Nanobody substitutions against a YdhG-like protein

The starting design is a 115-residue nanobody that sits with all three CDR loops and part of its framework against a YdhG-like domain-containing protein from Chitinophagaceae. Every structure and effect on binding described here is computed, not measured.

Target sequence, possibly one domain of the protein: MALSKHIHNPESVTAFIQNLAPEFALLITAVRQTILNADPRIGEHIKWNAPSFFYIGALPAFDAKTYQRDLLVIHTQKDIALLIFPTGDRIPDSRGILEGNYTDGRRMITIHNMQELQEKAKDLQALIQLWIQEITAKL

Starting nanobody: QVQLVESGGGLVQAGGSLRLSCAASGFTVSTVNNYWYRQAPGKEREWVAAIGVIGDRPEYADSVKGRFTISRDNAKNTVYLQMNSLKPEDTAVYYCYVVYWNEYWGQGTQVTVSA

This is the structural model for those sequences.
């Protein structure tokens, strides 16, 4: 129990998606697949009452409030996928796809529909790979 | 219809080797990450190995690194787990797993490693 509370739980994410309106569920399912396909070390579970994605590998001990293991959460509202990166300010974003300038370090990517997902998918996956490089640089 | 069928389990003495196969149908194995998990009696299911879409990058749990090798044969639409230097603590039911729009698990194959 001294280790992270992050347990890969794909069944819980599937259950969450199944409770969404059908067309929105299709979008969230596609976003989920895009995130997972970025790197096989990305796990998923429910955190912040929503689908959340994290690094499944070993990390040095850290304070849970620093969110070092947390990649992003998909906040669902009004048929919009709002991807919130708790430590988004730490990710090199040369393509400029991260939104927001919050002092707590969080950043976002807004995806309204399947076409926008298709347009952003490669940059999103590259961003996730850079995040993994950042969090694993000291291993 | 998506299906995953594991095979290759069995009884083996410590120090021995086994090769597990996960034959997939209904999707192409190279389009998603492929995972191996295992579950020992009375324990929670645990991740063992994965092979990624981008770069076919393999990843392993610390407990098996150096002994197990995951691979993918796209022509046969099959994922493998080569298990060498097996230990009694590797005894478990081994499952292959993917997310392809929905999550899919195989039925599992038993691996038993005797002292």
């Amino acid at each position: 129990m001294a280790l992270s509370k992050h347990i890969h739980n794909p069944e819980s994410v599937t259950a969450f998606i199944q409770n969404l309106a059908p067309e929105f569920a299709l979008l969230i399912t596609a976003v989920r697949q895009t995130i997972l396909n970025a790197d096989p070390r990305i796990g998923e579970h429910i955190k912040w009452n929503a689908p959340s994605f994290f690094y499944i590998g070993a990390l040095p001990a850290f304070d849970a409030k620093t969110y070092q293991r947390d990649l992003l959460v998909i906040h669902t509202q009004k048929d919009i996928a709002l991807l919130i990166f708790p430590t988004g300010d730490r990710i090199p974003d040369s393509r400029g796809i991260l939104e927001g300038n919050y002092t707590d370090g969080r950043r976002m990517i807004t995806i309204h529909n399947m076409q926008e997902l298709q347009e952003k998918a490669k940059d999103l996956q590259a961003l996730i790979q850079l995040w993994i490089q950042e969090i694993t640089a000291k291993l | 219809q998506v299906q995953l069928v594991e095979s290759g389990g069995g009884l083996v003495q410590a120090g021995g080797s086994l090769r597990l196969s996960c034959a997939a149908s209904g999707f192409t194995v190279s389009t998603v990450n492929n995972y191996w998990y295992r579950q020992a009696p009375g324990k929670e299911r645990e991740w063992v190995a994965a092979i990624g879409v981008i770069g076919d990058r393999p990843e392993y749990a610390d407990s098996v690194k150096g002994r197990f090798t995951i691979s993918r044969d796209n022509a046969k639409n099959t994922v493998y787990l080569q298990m060498n230097s097996l230990k009694p603590e590797d005894t478990a039911v081994y499952y292959c797993y993917v997310v392809y729009w929905n999550e899919y698990w195989g039925q599992g194959t038993q691996v038993t490693v005797s002292a």

Numbering runs sequentially along each chain and follows no antibody scheme. Binder Asn33, Tyr35 and Ala50 gather around target Pro40, in a loop, while binder Glu59 forms a salt bridge with target Arg41. In CDR3, Val99 and Trp101 lie along the target helix bearing Thr29, Gln33 and Leu36, and Tyr97 and Glu103 meet target Pro10. Each mutant is made from and compared with the reference, the best design so far, and its substitutions are carried forward only if it becomes the new reference.

1. Problem: What does Asn33Arg in CDR1 do? Solution: It is predicted to impair binding severely. Binder Asn33 hydrogen-bonds to the backbone of target Leu36 and rests against Pro40, whereas the mutant cannot be placed reliably on the target. A short amide suits such a close approach to a backbone, and long, charged arginine probably does not fit.

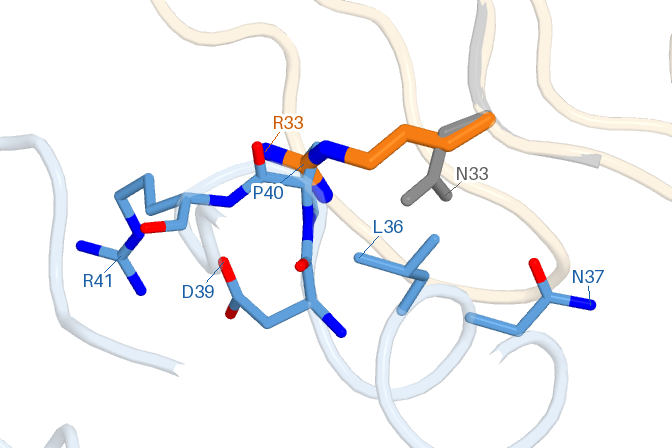
Asn33Arg overlaid on the reference pose, with the old side chain gray, the new one orange, and target residues including Leu36, Asn37 and Pro40 blue. Throughout, dashed lines are the polar contacts of just the one model drawn; the text follows the consensus of the predictions, so the two can differ.

2. Problem: How does Asn33Asp/Ile54Asp, spanning CDR1 and CDR2, fare? Solution: It ranks far lower. In the reference, Asn33 bonds to the backbone of target Leu36 and Ile54 touches target Ala38; the mutant has no dependable pose. Aspartate cannot donate a hydrogen bond as asparagine does, and it lacks isoleucine's nonpolar surface, so either substitution could be responsible.

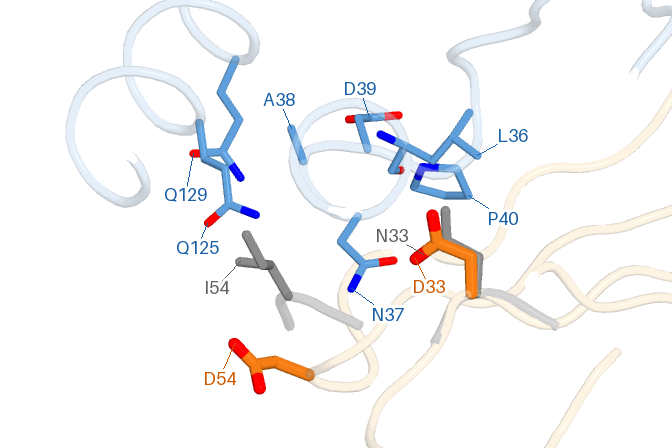
Asn33Asp/Ile54Asp overlaid on the reference pose, near target Leu36, Ala38, Pro40 and Gln125.

3. Problem: What follows from Tyr97Arg in CDR3? Solution: The mutant is a much poorer predicted binder. Tyr97 lies against target Pro10, and with arginine the binding arrangement becomes uncertain. Aromatic rings pair well with proline, and a flexible, charged chain is probably a poor replacement for that flat face.

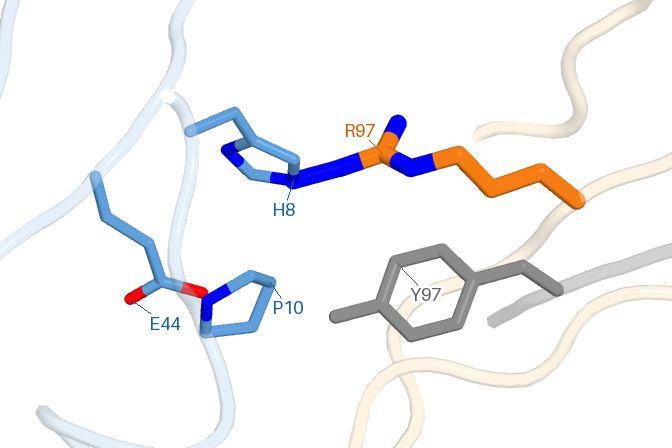
Tyr97Arg with target His8, Pro10 and Glu44.

4. Problem: What is the effect of Ile54Ser in CDR2? Solution: It is predicted to be very harmful. Isoleucine makes a nonpolar contact with target Ala38, while the serine mutant gives no trustworthy complex. This suggests that position 54 benefits from hydrophobic bulk, though whether that serves the interface or the shape of CDR2 is unclear.

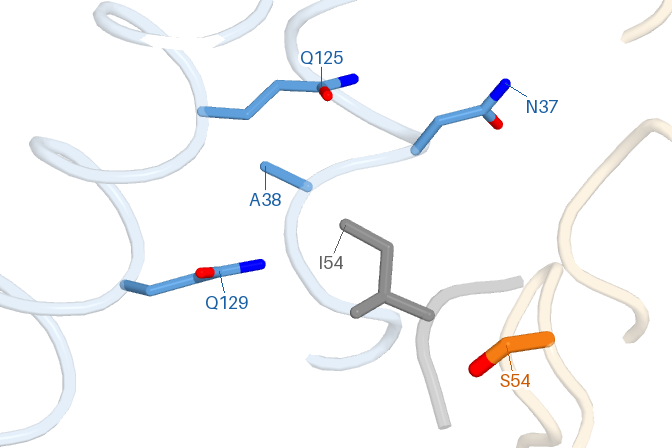
Ile54Ser with target Asn37, Ala38, Gln125 and Gln129.

5. Problem: How does Arg57Lys/Glu59Gln in CDR2 compare? Solution: The pair is predicted to be harmless but brings no gain, so the reference stays. Arg57 only grazes target Asp39 and Pro40, and Lys57 makes no lasting contact. Gln59 still lies against target Arg41 but gives up the salt bridge, and binder Ile54 leaves target Ala38. Neither lost interaction appears essential in this setting.

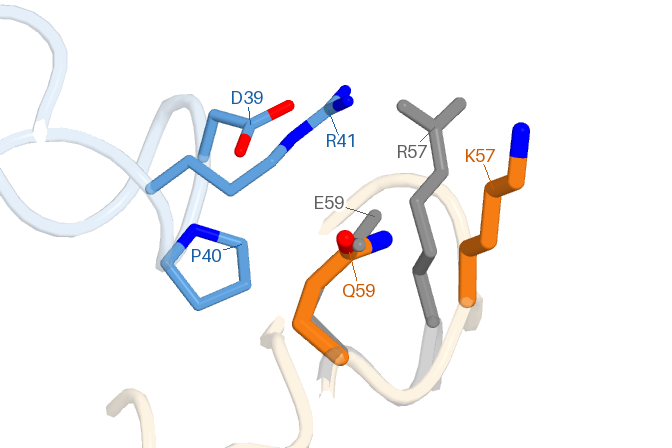
Arg57Lys/Glu59Gln with target Asp39, Pro40 and Arg41.

6. Problem: What happens with Tyr35Arg/Ile54Gly, in CDR1 and CDR2? Solution: The mutant is expected to be a far weaker binder. It removes the tyrosine that covers target Pro40 and hydrogen-bonds to its backbone, along with the isoleucine beside target Ala38, and no reliable pose emerges. Lost nonpolar surface is a plausible cause, but the effects of the two substitutions cannot be separated.

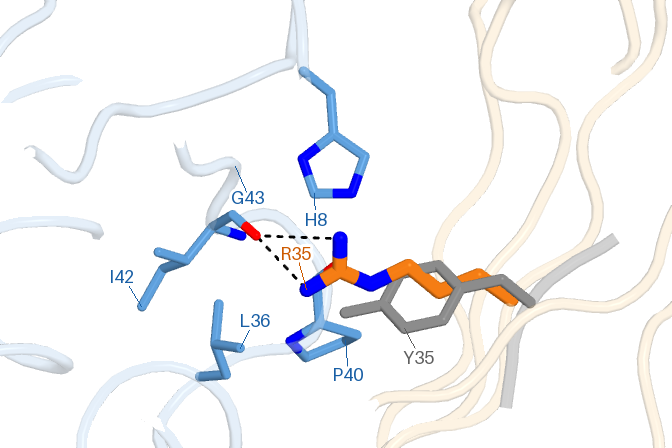
Tyr35Arg with target His8, Leu36, Pro40 and Ile42.

7. Problem: Where does Tyr97Leu in CDR3 rank? Solution: It ranks far lower than the reference. The ring that meets target Pro10 is gone, and the mutant's placement is too uncertain to assign contacts. Since both leucine and arginine fare badly, this position seems to need something more specific than hydrophobicity or length, perhaps tyrosine's flat ring or its hydroxyl.

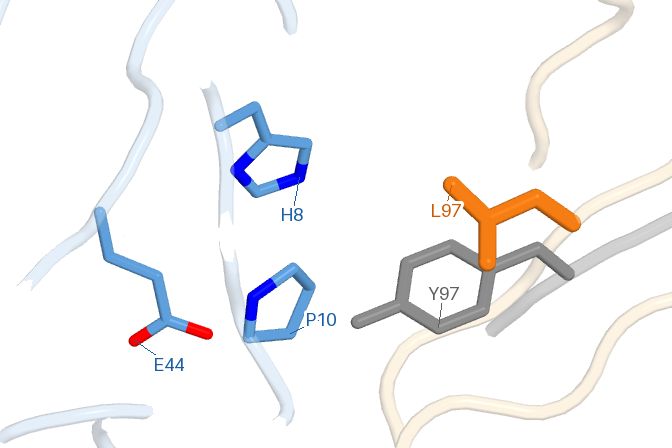
Tyr97Leu with target His8, Pro10 and Glu44.

8. Problem: What does Arg57Ser in CDR2 do? Solution: It is predicted to impair binding. Arginine brushes target Asp39 and Pro40, serine brushes only Pro40, and binder Ile54 loses contact with target Ala38. That same loss carries no apparent cost in mutant 5, so the contacts do not explain this result well.

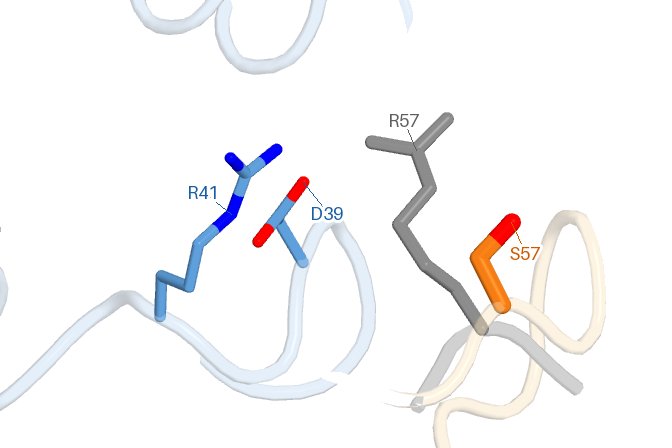
Arg57Ser with target Asp39 and Arg41.

9. Problem: How does Val99Phe/Glu103Asp in CDR3 fare? Solution: It is predicted to improve binding and becomes the reference. Phe99 keeps valine's backbone hydrogen bond to target Gln33 and its contact with Leu36, and also spreads over Arg32 and Gln33. Asp103 stays on target Pro10, hydrogen-bonds to Thr14 and forms a salt bridge with Arg32, exchanging a nearby like charge at target Glu11 for one at target Glu44. Framework Arg45 now forms a salt bridge with target Glu11, which binder Trp105 also touches and hydrogen-bonds, while binder Tyr35 loses its hydrogen bond to target Pro40. Broader coverage of the helix may help, but this mutant alone cannot assign the credit.

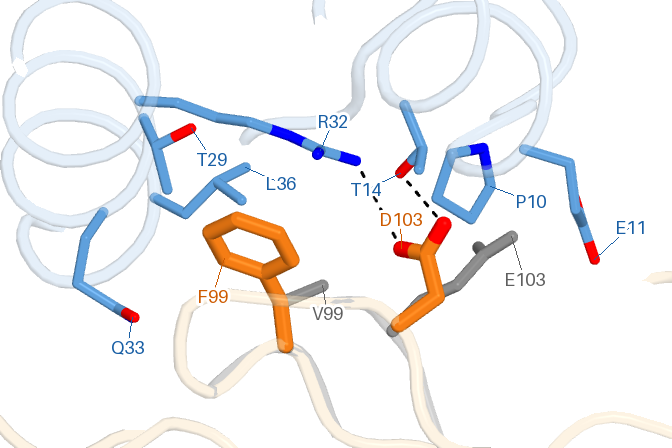
Val99Phe/Glu103Asp with target Pro10, Glu11, Thr14, Arg32, Gln33 and Leu36.

10. Problem: What follows from Phe99Tyr in CDR3? Solution: The mutant is a much poorer predicted binder. Tyrosine retains phenylalanine's contacts with target Arg32, Gln33 and Leu36 and adds a hydrogen bond to Arg32, while binder Trp105 no longer rests against target Glu11. These changes do not account for so large a drop. The hydroxyl may be costly to accommodate, even with a partner to bond to.

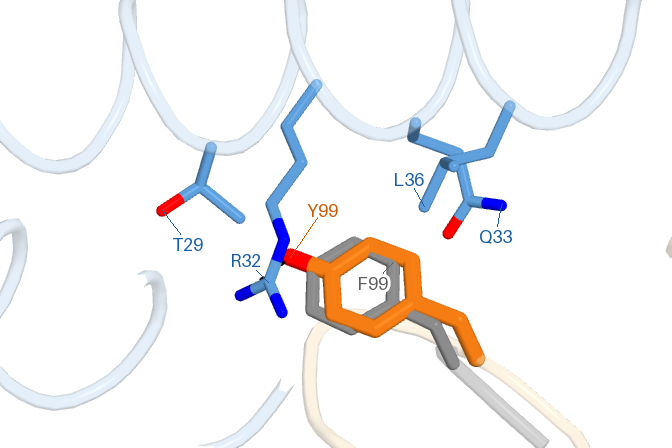
Phe99Tyr with target Thr29, Arg32, Gln33 and Leu36.

11. Problem: What is the effect of Asn102Asp in CDR3? Solution: Predicted binding is essentially unchanged, and the reference keeps Asn102. Both side chains merely skim target Thr14. A similarly shaped residue probably has little to disturb at such a peripheral position, despite its added charge.

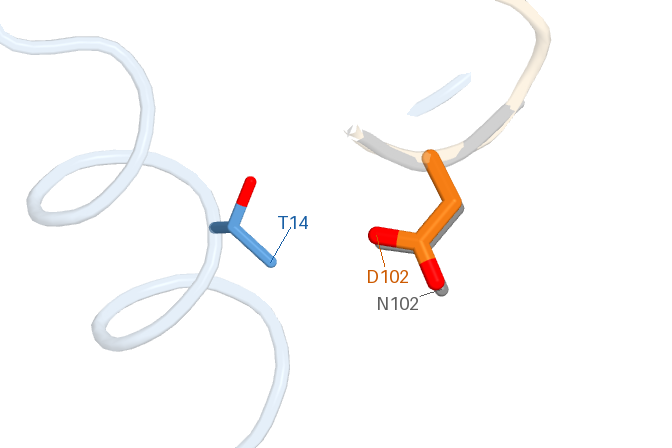
Asn102Asp with target Thr14.

12. Problem: What happens with Asp103Val in CDR3? Solution: The mutant is a better predicted binder and becomes the reference, carrying Phe99 and Val103. Valine keeps the contact with target Pro10, gives up the bonds to Thr14 and Arg32, and removes the negative charge near target Glu44. Binder Tyr97 now touches and hydrogen-bonds to target His8, and the binder's own Glu44 meets target Ile7. Binder Tyr37 loses its hydrogen bond to target His8, and binder Trp105 its packing against target Glu11. A nonpolar residue may suit this spot because it covers the proline without repelling the neighbouring acids.

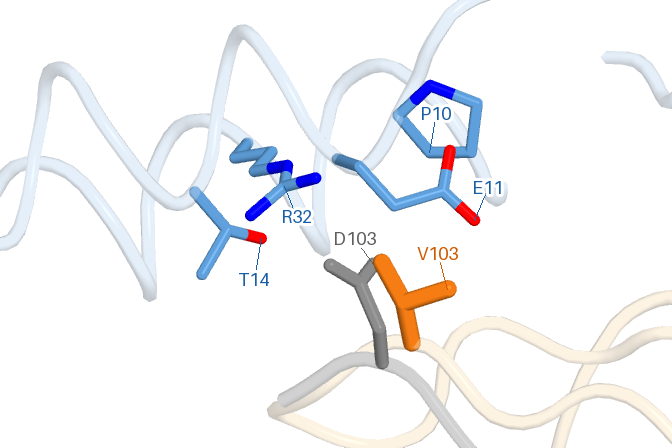
Asp103Val with target Pro10, Glu11, Thr14 and Arg32.

13. Problem: How does Phe99Ser/Asn102Gln in CDR3 compare? Solution: It is predicted to be very harmful. Ser99 keeps the backbone hydrogen bond to target Gln33 and adds a side-chain one, but the ring's packing against Arg32, Gln33 and Leu36 disappears. Gln102 loses the faint contact with target Thr14, and binder Glu59 comes near the like charge of target Asp39. The missing ring is a plausible cause, though it is not isolated here.

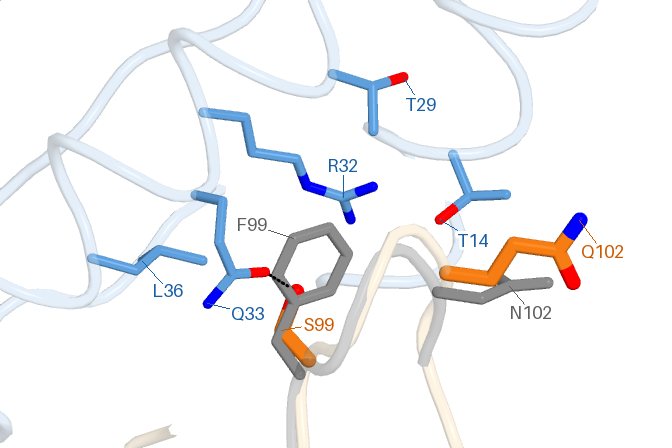
Phe99Ser/Asn102Gln with target Thr14, Arg32, Gln33 and Leu36.

14. Problem: Where does Val53Ala/Trp101Phe, in CDR2 and CDR3, rank? Solution: It ranks lower. Ala53 hardly reaches target Asn37, on which valine rests. Phe101 keeps tryptophan's contacts with target Thr29 and Gln33, including the backbone hydrogen bond, but misses Ala30. Binder Thr31 gains a backbone hydrogen bond to target Asn37, while binder Glu44 leaves target Ile7. Both side chains shrink, so reduced coverage of the helix at either position could explain the decline.

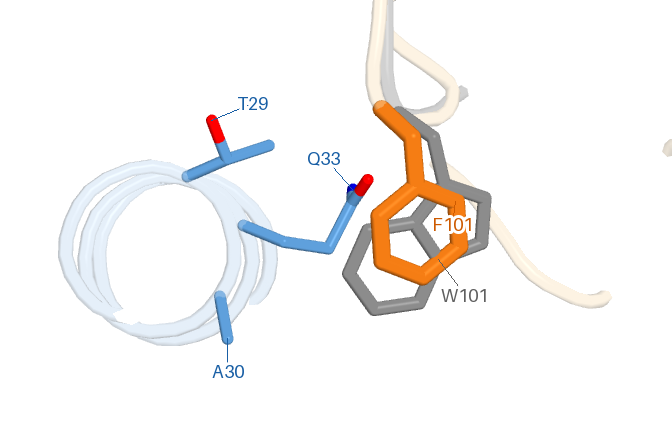
Trp101Phe with target Thr29, Ala30 and Gln33.

15. Problem: What does Phe99Val, restoring the starting residue in CDR3, do? Solution: The mutant is expected to be a far weaker binder. Valine holds the backbone hydrogen bond to target Gln33 and still touches Leu36, but it does not cover Arg32 and Gln33 as the ring does. This single substitution isolates the value of Phe99 alongside Val103, and suggests that it comes from broad contact with the helix.

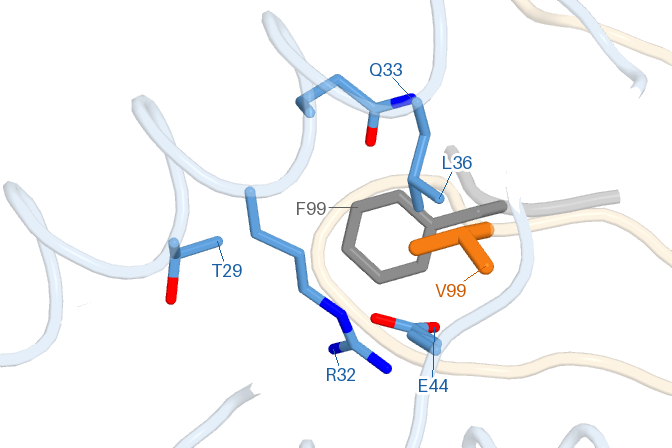
Phe99Val with target Arg32, Gln33 and Leu36.

16. Problem: How does Gly52Leu/Tyr97Asp, in CDR2 and CDR3, fare? Solution: It is predicted to impair binding greatly. In the reference, Gly52 lightly touches target Pro40, while Tyr97 lies against target His8 and Pro10 and hydrogen-bonds to His8. The mutant has no credible placement. Leucine may crowd the target loop, and aspartate replaces a ring with a charge near target Glu44; either could contribute.

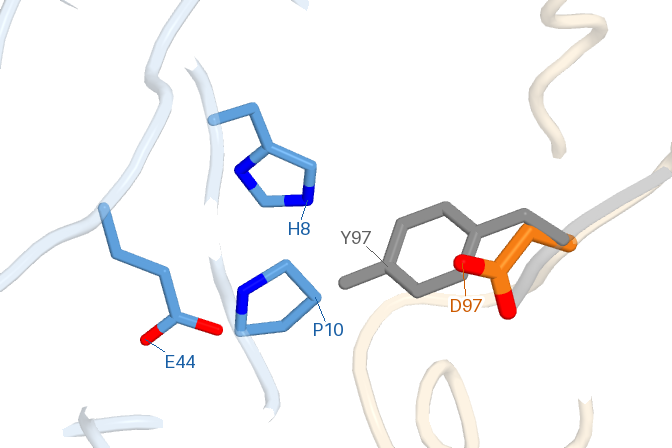
Tyr97Asp overlaid on the reference pose, with target His8, Pro10 and Glu44.

The best design overall is mutant 12, which differs from the start by Val99Phe/Glu103Val. It ranks far higher than the starting design, and its interface is predicted with confidence.

Final nanobody: QVQLVESGGGLVQAGGSLRLSCAASGFTVSTVNNYWYRQAPGKEREWVAAIGVIGDRPEYADSVKGRFTISRDNAKNTVYLQMNSLKPEDTAVYYCYVFYWNVYWGQGTQVTVSA

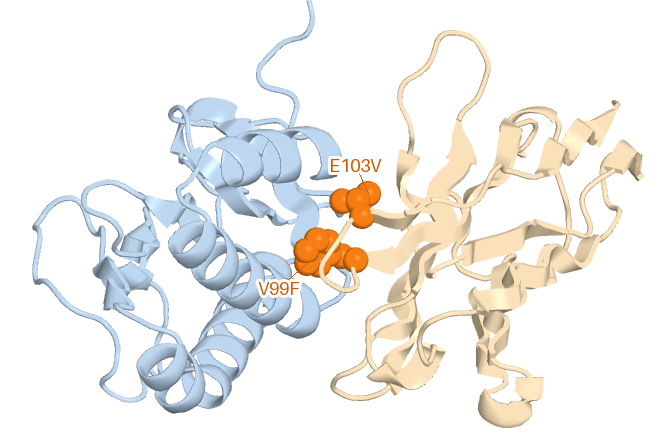
The whole final complex, with the target pale blue, the binder pale orange, and the substituted side chains Phe99 and Val103 as orange spheres.

The predictions favor a binder that covers three neighbouring parts of this target. Along the helix from target Thr29 to Asn37, they favor phenylalanine at binder position 99, well ahead of valine or tyrosine, with Trp101 and Val53 preferred to a smaller pair. Around target His8 and Pro10, they favor tyrosine at binder position 97 and a small nonpolar residue, valine, at 103, while framework Arg45 and Trp105 engage target Glu11. Around target Pro40, they favor keeping the short amide of binder Asn33, accompanied by Tyr35, which is never varied alone. Binder Ile54, which meets target Gln125 in the final complex, appears to need its hydrophobic bulk.

Binder position 102 tolerates aspartate, and positions 57 and 59 tolerate lysine and glutamine together, although serine at 57 ranks lower. The predictions argue against arginine at 33 or 97, leucine at 97, serine at 54, and an acid at 103 beside the target's glutamates. At positions 99 and 103, they favor well-fitted nonpolar contact over an extra hydrogen bond or salt bridge.